Side-chain replacements in a nanobody against a Txe/YoeB toxin

The starting design was a nanobody (VHH) that sat with its CDR2 and CDR3 loops against a Txe/YoeB family addiction module toxin from the Burkholderia cepacia complex. All structures and outcomes here were computed, and none was confirmed by experiment.

Target sequence: MARGVLFSPIAWDEYLEWVGDTAAFEKINRMLSECRRDPMKGTGSPEILRHMKPYMSRRITQKHRIVYGATAENILVVRCKDHYGDK

Starting design: DVQLVESGGGLVNPGGSLRLSCAASGRTFSSLFLGWFRQAPGKEREFVVAIDWFGGTFDAVSLEGRFTISRDNAKNTVYLQINSLRPEDTAVYYCASSRGTWPRDPSDPSEYDYWGQGTLVTVSS

The predicted pose of the binder on its target:
Amino acid sequence: MARGVLFSPIAWDEYLEWVGDTAAFEKINRMLSECRRDPMKGTGSPEILRHMKPYMSRRITQKHRIVYGATAENILVVRCKDHYGDK
Amino acid sequence: DVQLVESGGGLVNPGGSLRLSCAASGRTFSSLFLGWFRQAPGKEREFVVAIDWFGGTFDAVSLEGRFTISRDNAKNTVYLQINSLRPEDTAVYYCASSRGTWPRDPSDPSEYDYWGQGTLVTVSS
């Protein structure tokens, strides 16, 4: 069952910053597709964030993560650049 | 555009609990990013906790999870539950919001556009 995707305003701006990095952008889009099916299963080492409940993160690169949550209807992308929630 | 009114402050004993409320007026409550800050006498305003419009929360690590935020969009109200109160929690507690924007740093007071007048919490020593 596939959820939709909603971006926070800041996450949308961060997402667009990746457009010029084709490999990273494709990886982000694959991770979002995985999240839509199962928020905690897939690539990027999904983990729960202790100080940003109920959000999870997945690694895009060594330095960058997506931070997201899930409802019945949507994956909520709250950040998709830098390290948030885990330092 | 947005008016915030805190209530629920008062005098409490150490180890006690208190729930603060912040009533917001305006047609955009469901899109507000809301935070609680506090200011003790002679100190700078300190971030406590925030809640985004998806219901996600952002904690100040130093406060050891004793502070829980929640929101009730039907009542246009955000709440702060304070547990295991200590004398150092004595402060004026402020509700704050940003309208239509998502703070890059929820702990930064400069990212919030609207502020309540505050409610005083005093924990006896």

Residues are numbered sequentially along each chain, without an antibody scheme. In CDR2, T57 and D59 paired backbone to backbone with target K53 and H51, while F54 lay against target S8, L76 and V78. From CDR3, W102 covered target S8, P9, I10 and V78, and R104 formed a salt bridge with target E14. Each variant carried replacements in the binder and was compared with the template, the best design up to that point.

1. T57N and F58P replaced a threonine hydrogen-bonded to the backbone of target K53 and a ring resting on target M52. Predicted affinity fell sharply, and no reliable pose emerged. Proline may have distorted the backbone pairing, although its effect was not isolated.

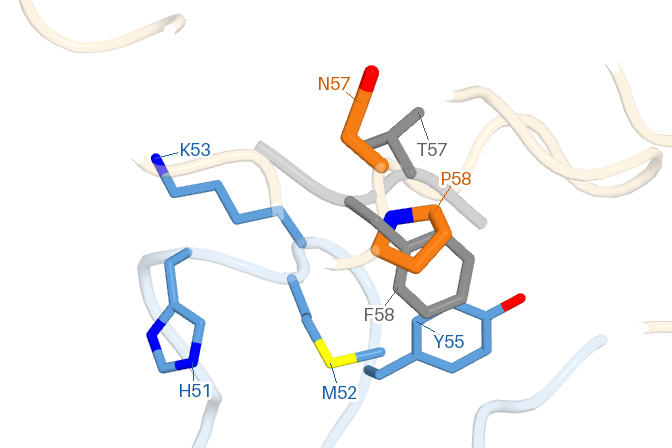
T57N and F58P near target H51, M52 and K53, with old side chains gray, new ones orange and target residues blue. Throughout, dashed lines are the polar contacts of just the one model drawn; the text follows the consensus of the predictions, so the two can differ.

2. W53P, F54M and G56L changed the tryptophan on target P9, the ring on target S8, L76 and V78, and a glycine grazing target K53, P54 and Y55. This was a far poorer predicted binder, with no dependable placement. Losing two aromatic rings and a flexible glycine probably disturbed both packing and loop shape.

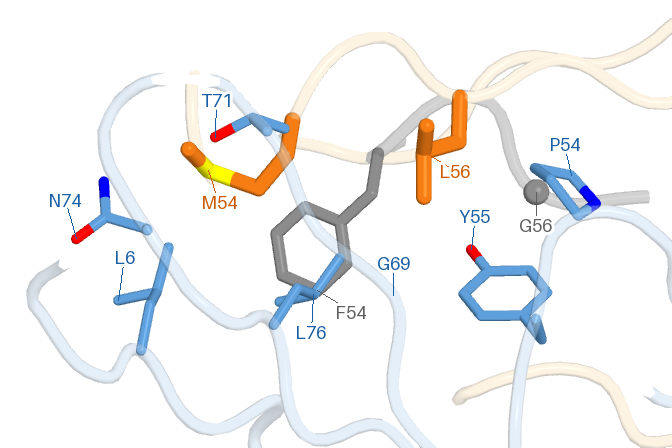
F54M and G56L near target L6, P54, Y55 and L76.

3. F54Y and G56H altered the same ring and glycine, while R104Q replaced the arginine touching target I10, E14 and R79. Predicted affinity dropped steeply. The pose was uncertain, leaving crowding in CDR2 and loss of the salt bridge as possible causes.

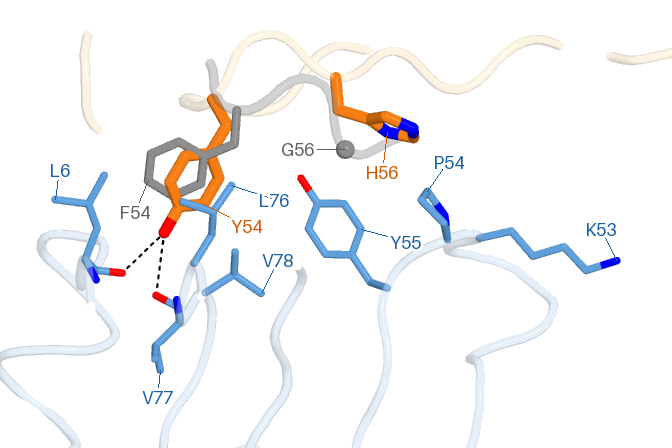
F54Y and G56H near target K53, Y55, L76 and V78.

4. E111S removed a CDR3 charge that had no steady contact with the target. The variant was a much poorer predicted binder and could not be placed reliably. The contacts did not explain this.

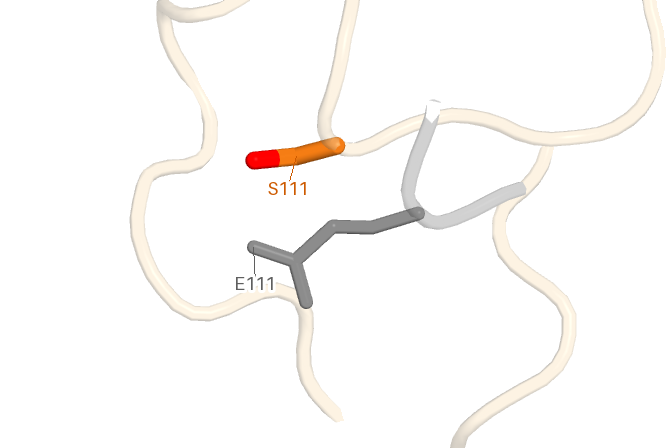
E111S, with no target residue close enough to draw.

5. T57V and F58Y changed the residues meeting target K53 and M52, respectively. Predicted affinity was about the same, and the template was kept. V57 held the backbone pairing and Y58 still lay on target M52, suggesting that the extra hydrogen bond from the threonine hydroxyl was dispensable.

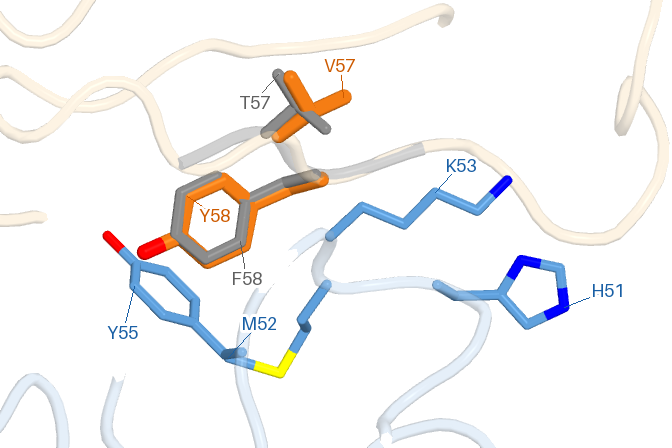
T57V and F58Y near target H51, M52 and K53.

6. D52F replaced an aspartate hydrogen-bonded to target Y55, and W102Q replaced the indole spanning target S8, P9, I10 and V78. A far poorer predicted binder resulted, without a clear pose. Either the lost hydrogen bond or the lost nonpolar surface could have been responsible.

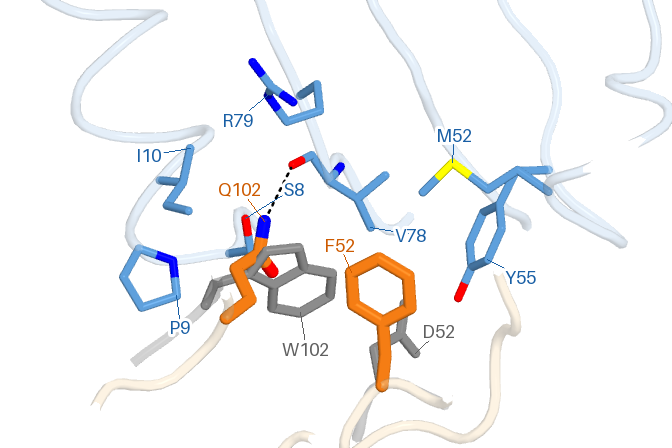
D52F and W102Q near target P9, I10, Y55 and V78.

7. F58Y, at the contact with target M52, was combined with T101G and E111S, at positions without steady contacts. Predicted affinity rose, and this variant became the template. Y58 stayed on target M52, while G101 and S111 gained no partner. The glycine may have let CDR3 settle differently, but no single replacement could be credited. E111S, damaging alone, was tolerated in this combination.

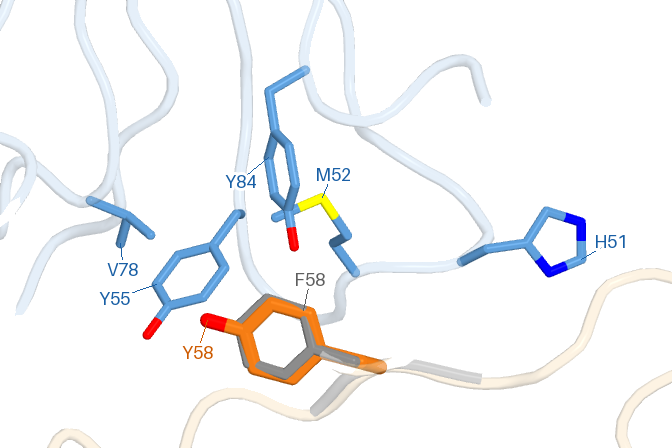
F58Y near target H51, M52 and Y84.

8. G100S and S107I changed two CDR3 residues with no lasting hold on the target. The result was a better predicted binder, and both were carried forward. Neither made a steady contact, and T57 lost its side-chain hydrogen bond to target K53, so any benefit was probably indirect.

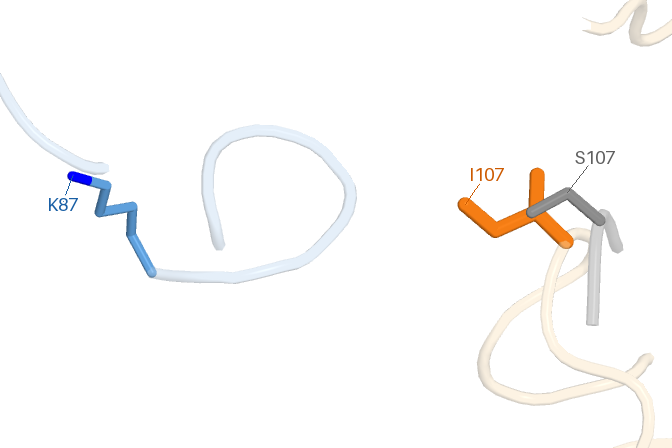
S107I near target K87.

9. W53T put a small polar residue in place of the tryptophan lying on target P9. Predicted affinity rose, and T53 joined the template. It had no steady target contact, so the bulky indole may have hindered the seating of CDR2 more than its packing helped.

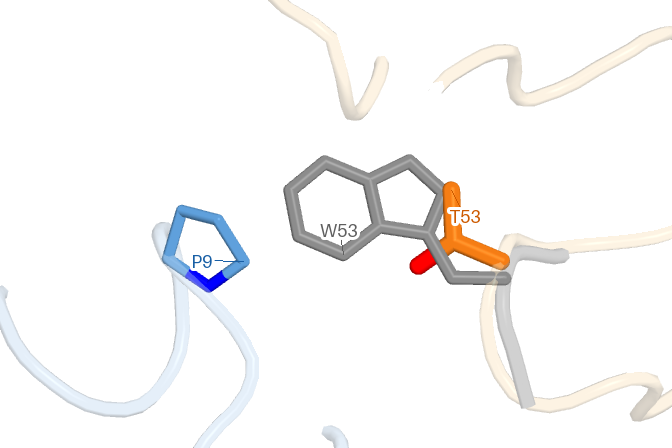
W53T near target P9.

10. D52T changed the partner of target Y55, and F54Y added a hydroxyl to the ring that by now touched target L6 as well as S8, L76 and V78. Predicted affinity fell greatly, with no trustworthy pose. The hydroxyl may have suited this largely nonpolar patch badly, or threonine may have missed the hydrogen bond.

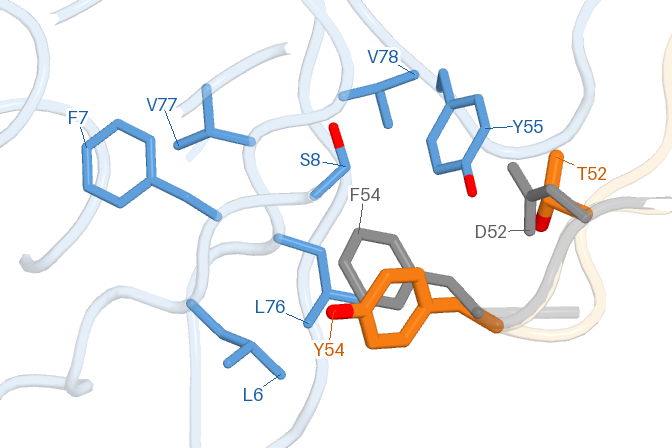
D52T and F54Y, laid onto the template's pose, near target L6, Y55, L76 and V78.

11. T57F, D59F and R104Q replaced the residues paired with target K53 and H51 and the arginine against target I10 and R79. The variant was a much poorer predicted binder, and its placement was unresolved. Two added rings may have crowded the paired backbones, though R104Q could also have contributed.

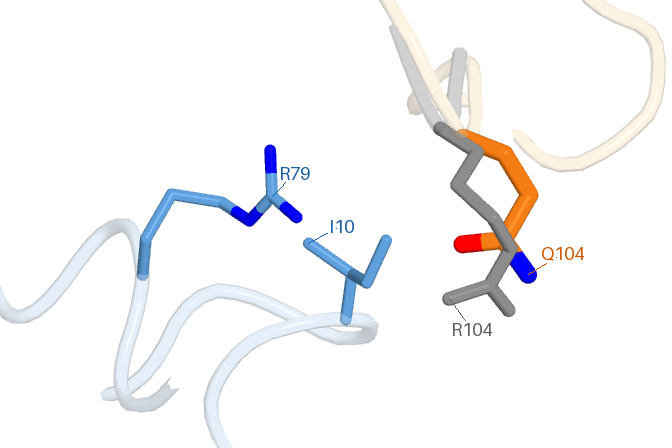
R104Q near target I10 and R79.

12. G56A added a methyl group where glycine only brushed target K53, P54 and Y55. Predicted affinity fell sharply, even though A56 gained packing against target Y55. The loop probably needed either the close approach or the backbone angles that glycine allows.

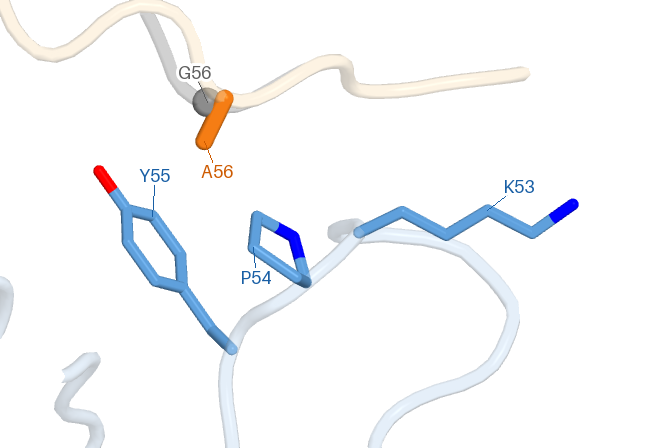
G56A near target K53, P54 and Y55.

13. F54L, Y58F and P103R changed the ring on the patch around target L76, the ring on target M52, and a proline skimming target I10 and R79. This gave a far poorer predicted binder with no settled pose. Reduced packing was one possible cause, and a new positive charge near target R79 was another.

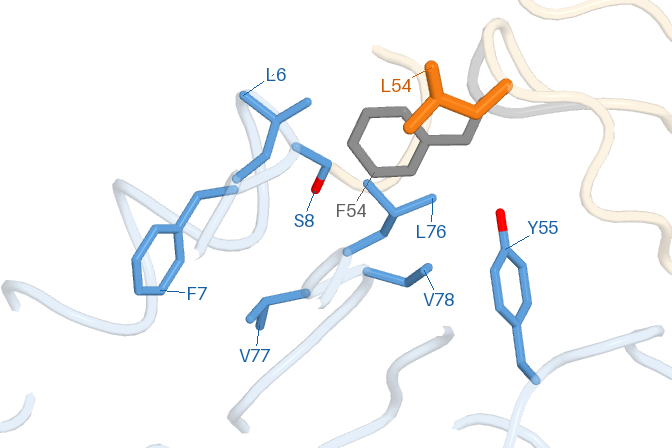
F54L, laid onto the template's pose, near target L6, S8, L76 and V78.

14. F54E, D59L and R104F replaced the ring on that same patch, the aspartate hydrogen-bonded to target H51, and the arginine on target I10. Predicted affinity dropped heavily, and the binder could not be positioned with confidence. Burying a carboxylate among nonpolar residues was likely costly, but the three effects could not be separated.

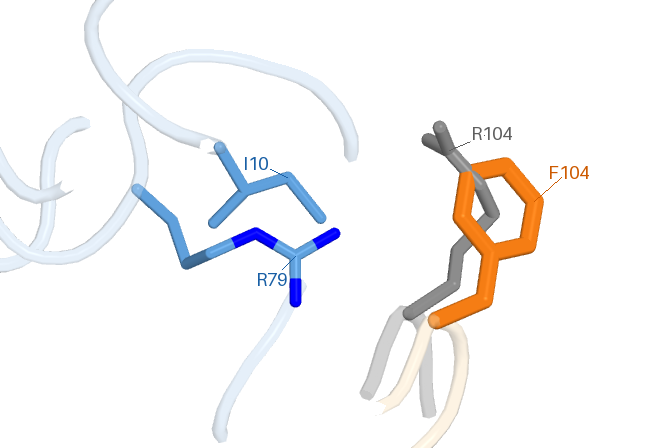
R104F, laid onto the template's pose, near target I10 and R79.

15. F54L and T57Q changed the ring on target L6, S8, L76 and V78 and the threonine paired with target K53. The variant was a far poorer predicted binder. Q57 kept the backbone pairing, whereas L54 only grazed target Y55 and V78. Lost packing at position 54 was therefore the likelier cause.

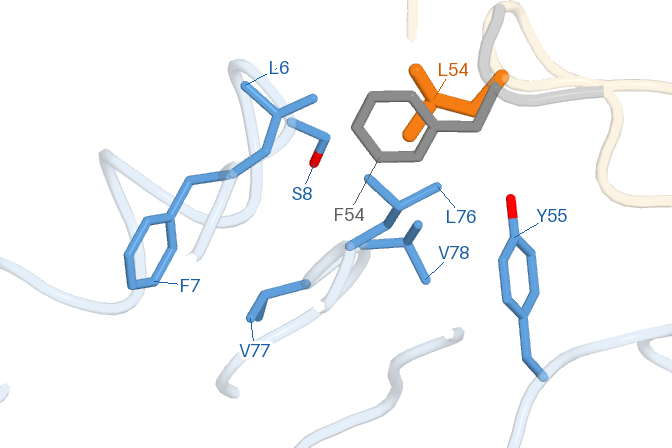
F54L near target L6, Y55, L76 and V78.

16. D52S shortened the side chain that lay against target Y55 and hydrogen-bonded to it. Predicted affinity fell steeply, and no reliable pose remained. Serine presumably lacked the reach or the strong acceptor needed to hold the tyrosine hydroxyl.

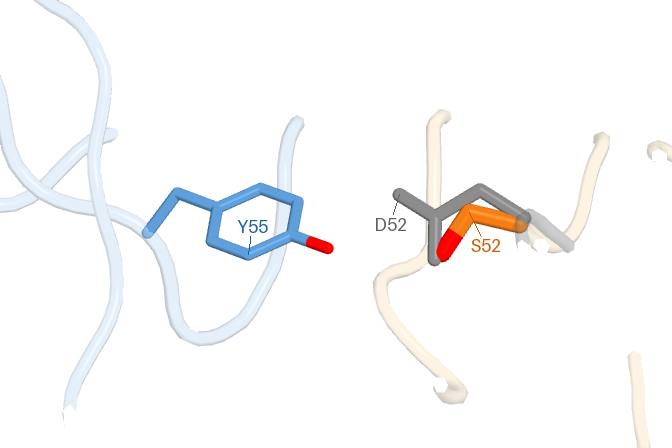
D52S, laid onto the template's pose, near target Y55.

17. Y58V exchanged the ring on target M52 for a short branched side chain. A much poorer predicted binder resulted. V58 still touched target M52 and W102 gained contact with it, but W102 lost target S8 and P9, and F54 lost target S8. The ring's bulk had apparently helped keep both loops in position.

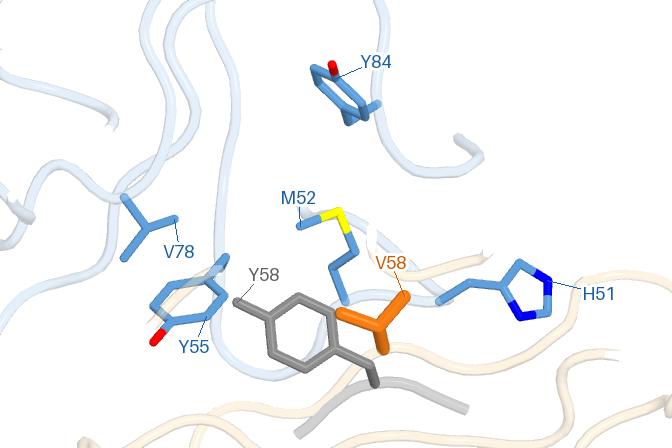
Y58V near target H51, M52, Y55 and V78.

The best design was variant 9, which carried W53T, F58Y, G100S, T101G, S107I and E111S. It was a far better predicted binder than the start, with a confidently modelled interface. That interface included a salt bridge from binder D105 to target K87, while the original one between binder R104 and target E14 was absent.

Final design: DVQLVESGGGLVNPGGSLRLSCAASGRTFSSLFLGWFRQAPGKEREFVVAIDTFGGTYDAVSLEGRFTISRDNAKNTVYLQINSLRPEDTAVYYCASSRSGWPRDPIDPSSYDYWGQGTLVTVSS

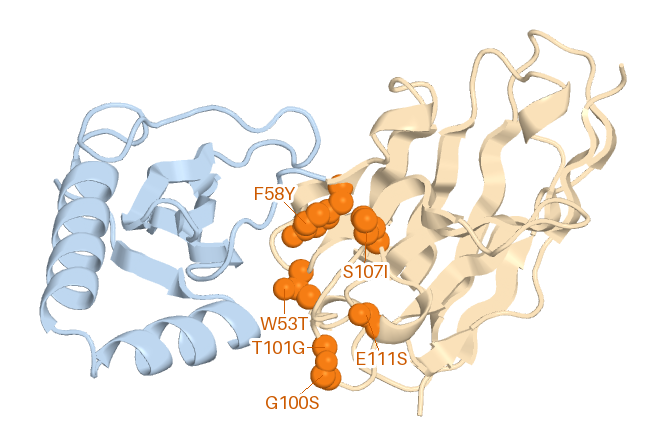
The final complex, with the target pale blue, the binder pale orange and side chains that differ from the start as orange spheres.

In CDR2, the predictions favored aspartate at 52 for target Y55, phenylalanine at 54 on the patch of target L6, L76 and V78, glycine at 56, and an aromatic ring at 58 against target M52. Binder positions 57 and 59 supplied backbone pairing with target K53 and H51. Valine appeared acceptable at 57, and D59 added a side-chain hydrogen bond. Threonine was preferred to tryptophan at 53.

In CDR3, W102 and R104 carried the contacts around target I10, although neither was replaced alone. Gains in predicted affinity came in variants that preserved this core and changed residues around it. The predictions argued against adding a side chain at binder position 56 or shrinking those at 52 and 58. Less directly, they also disfavored smaller or more polar residues at 54 and proline within the paired backbone.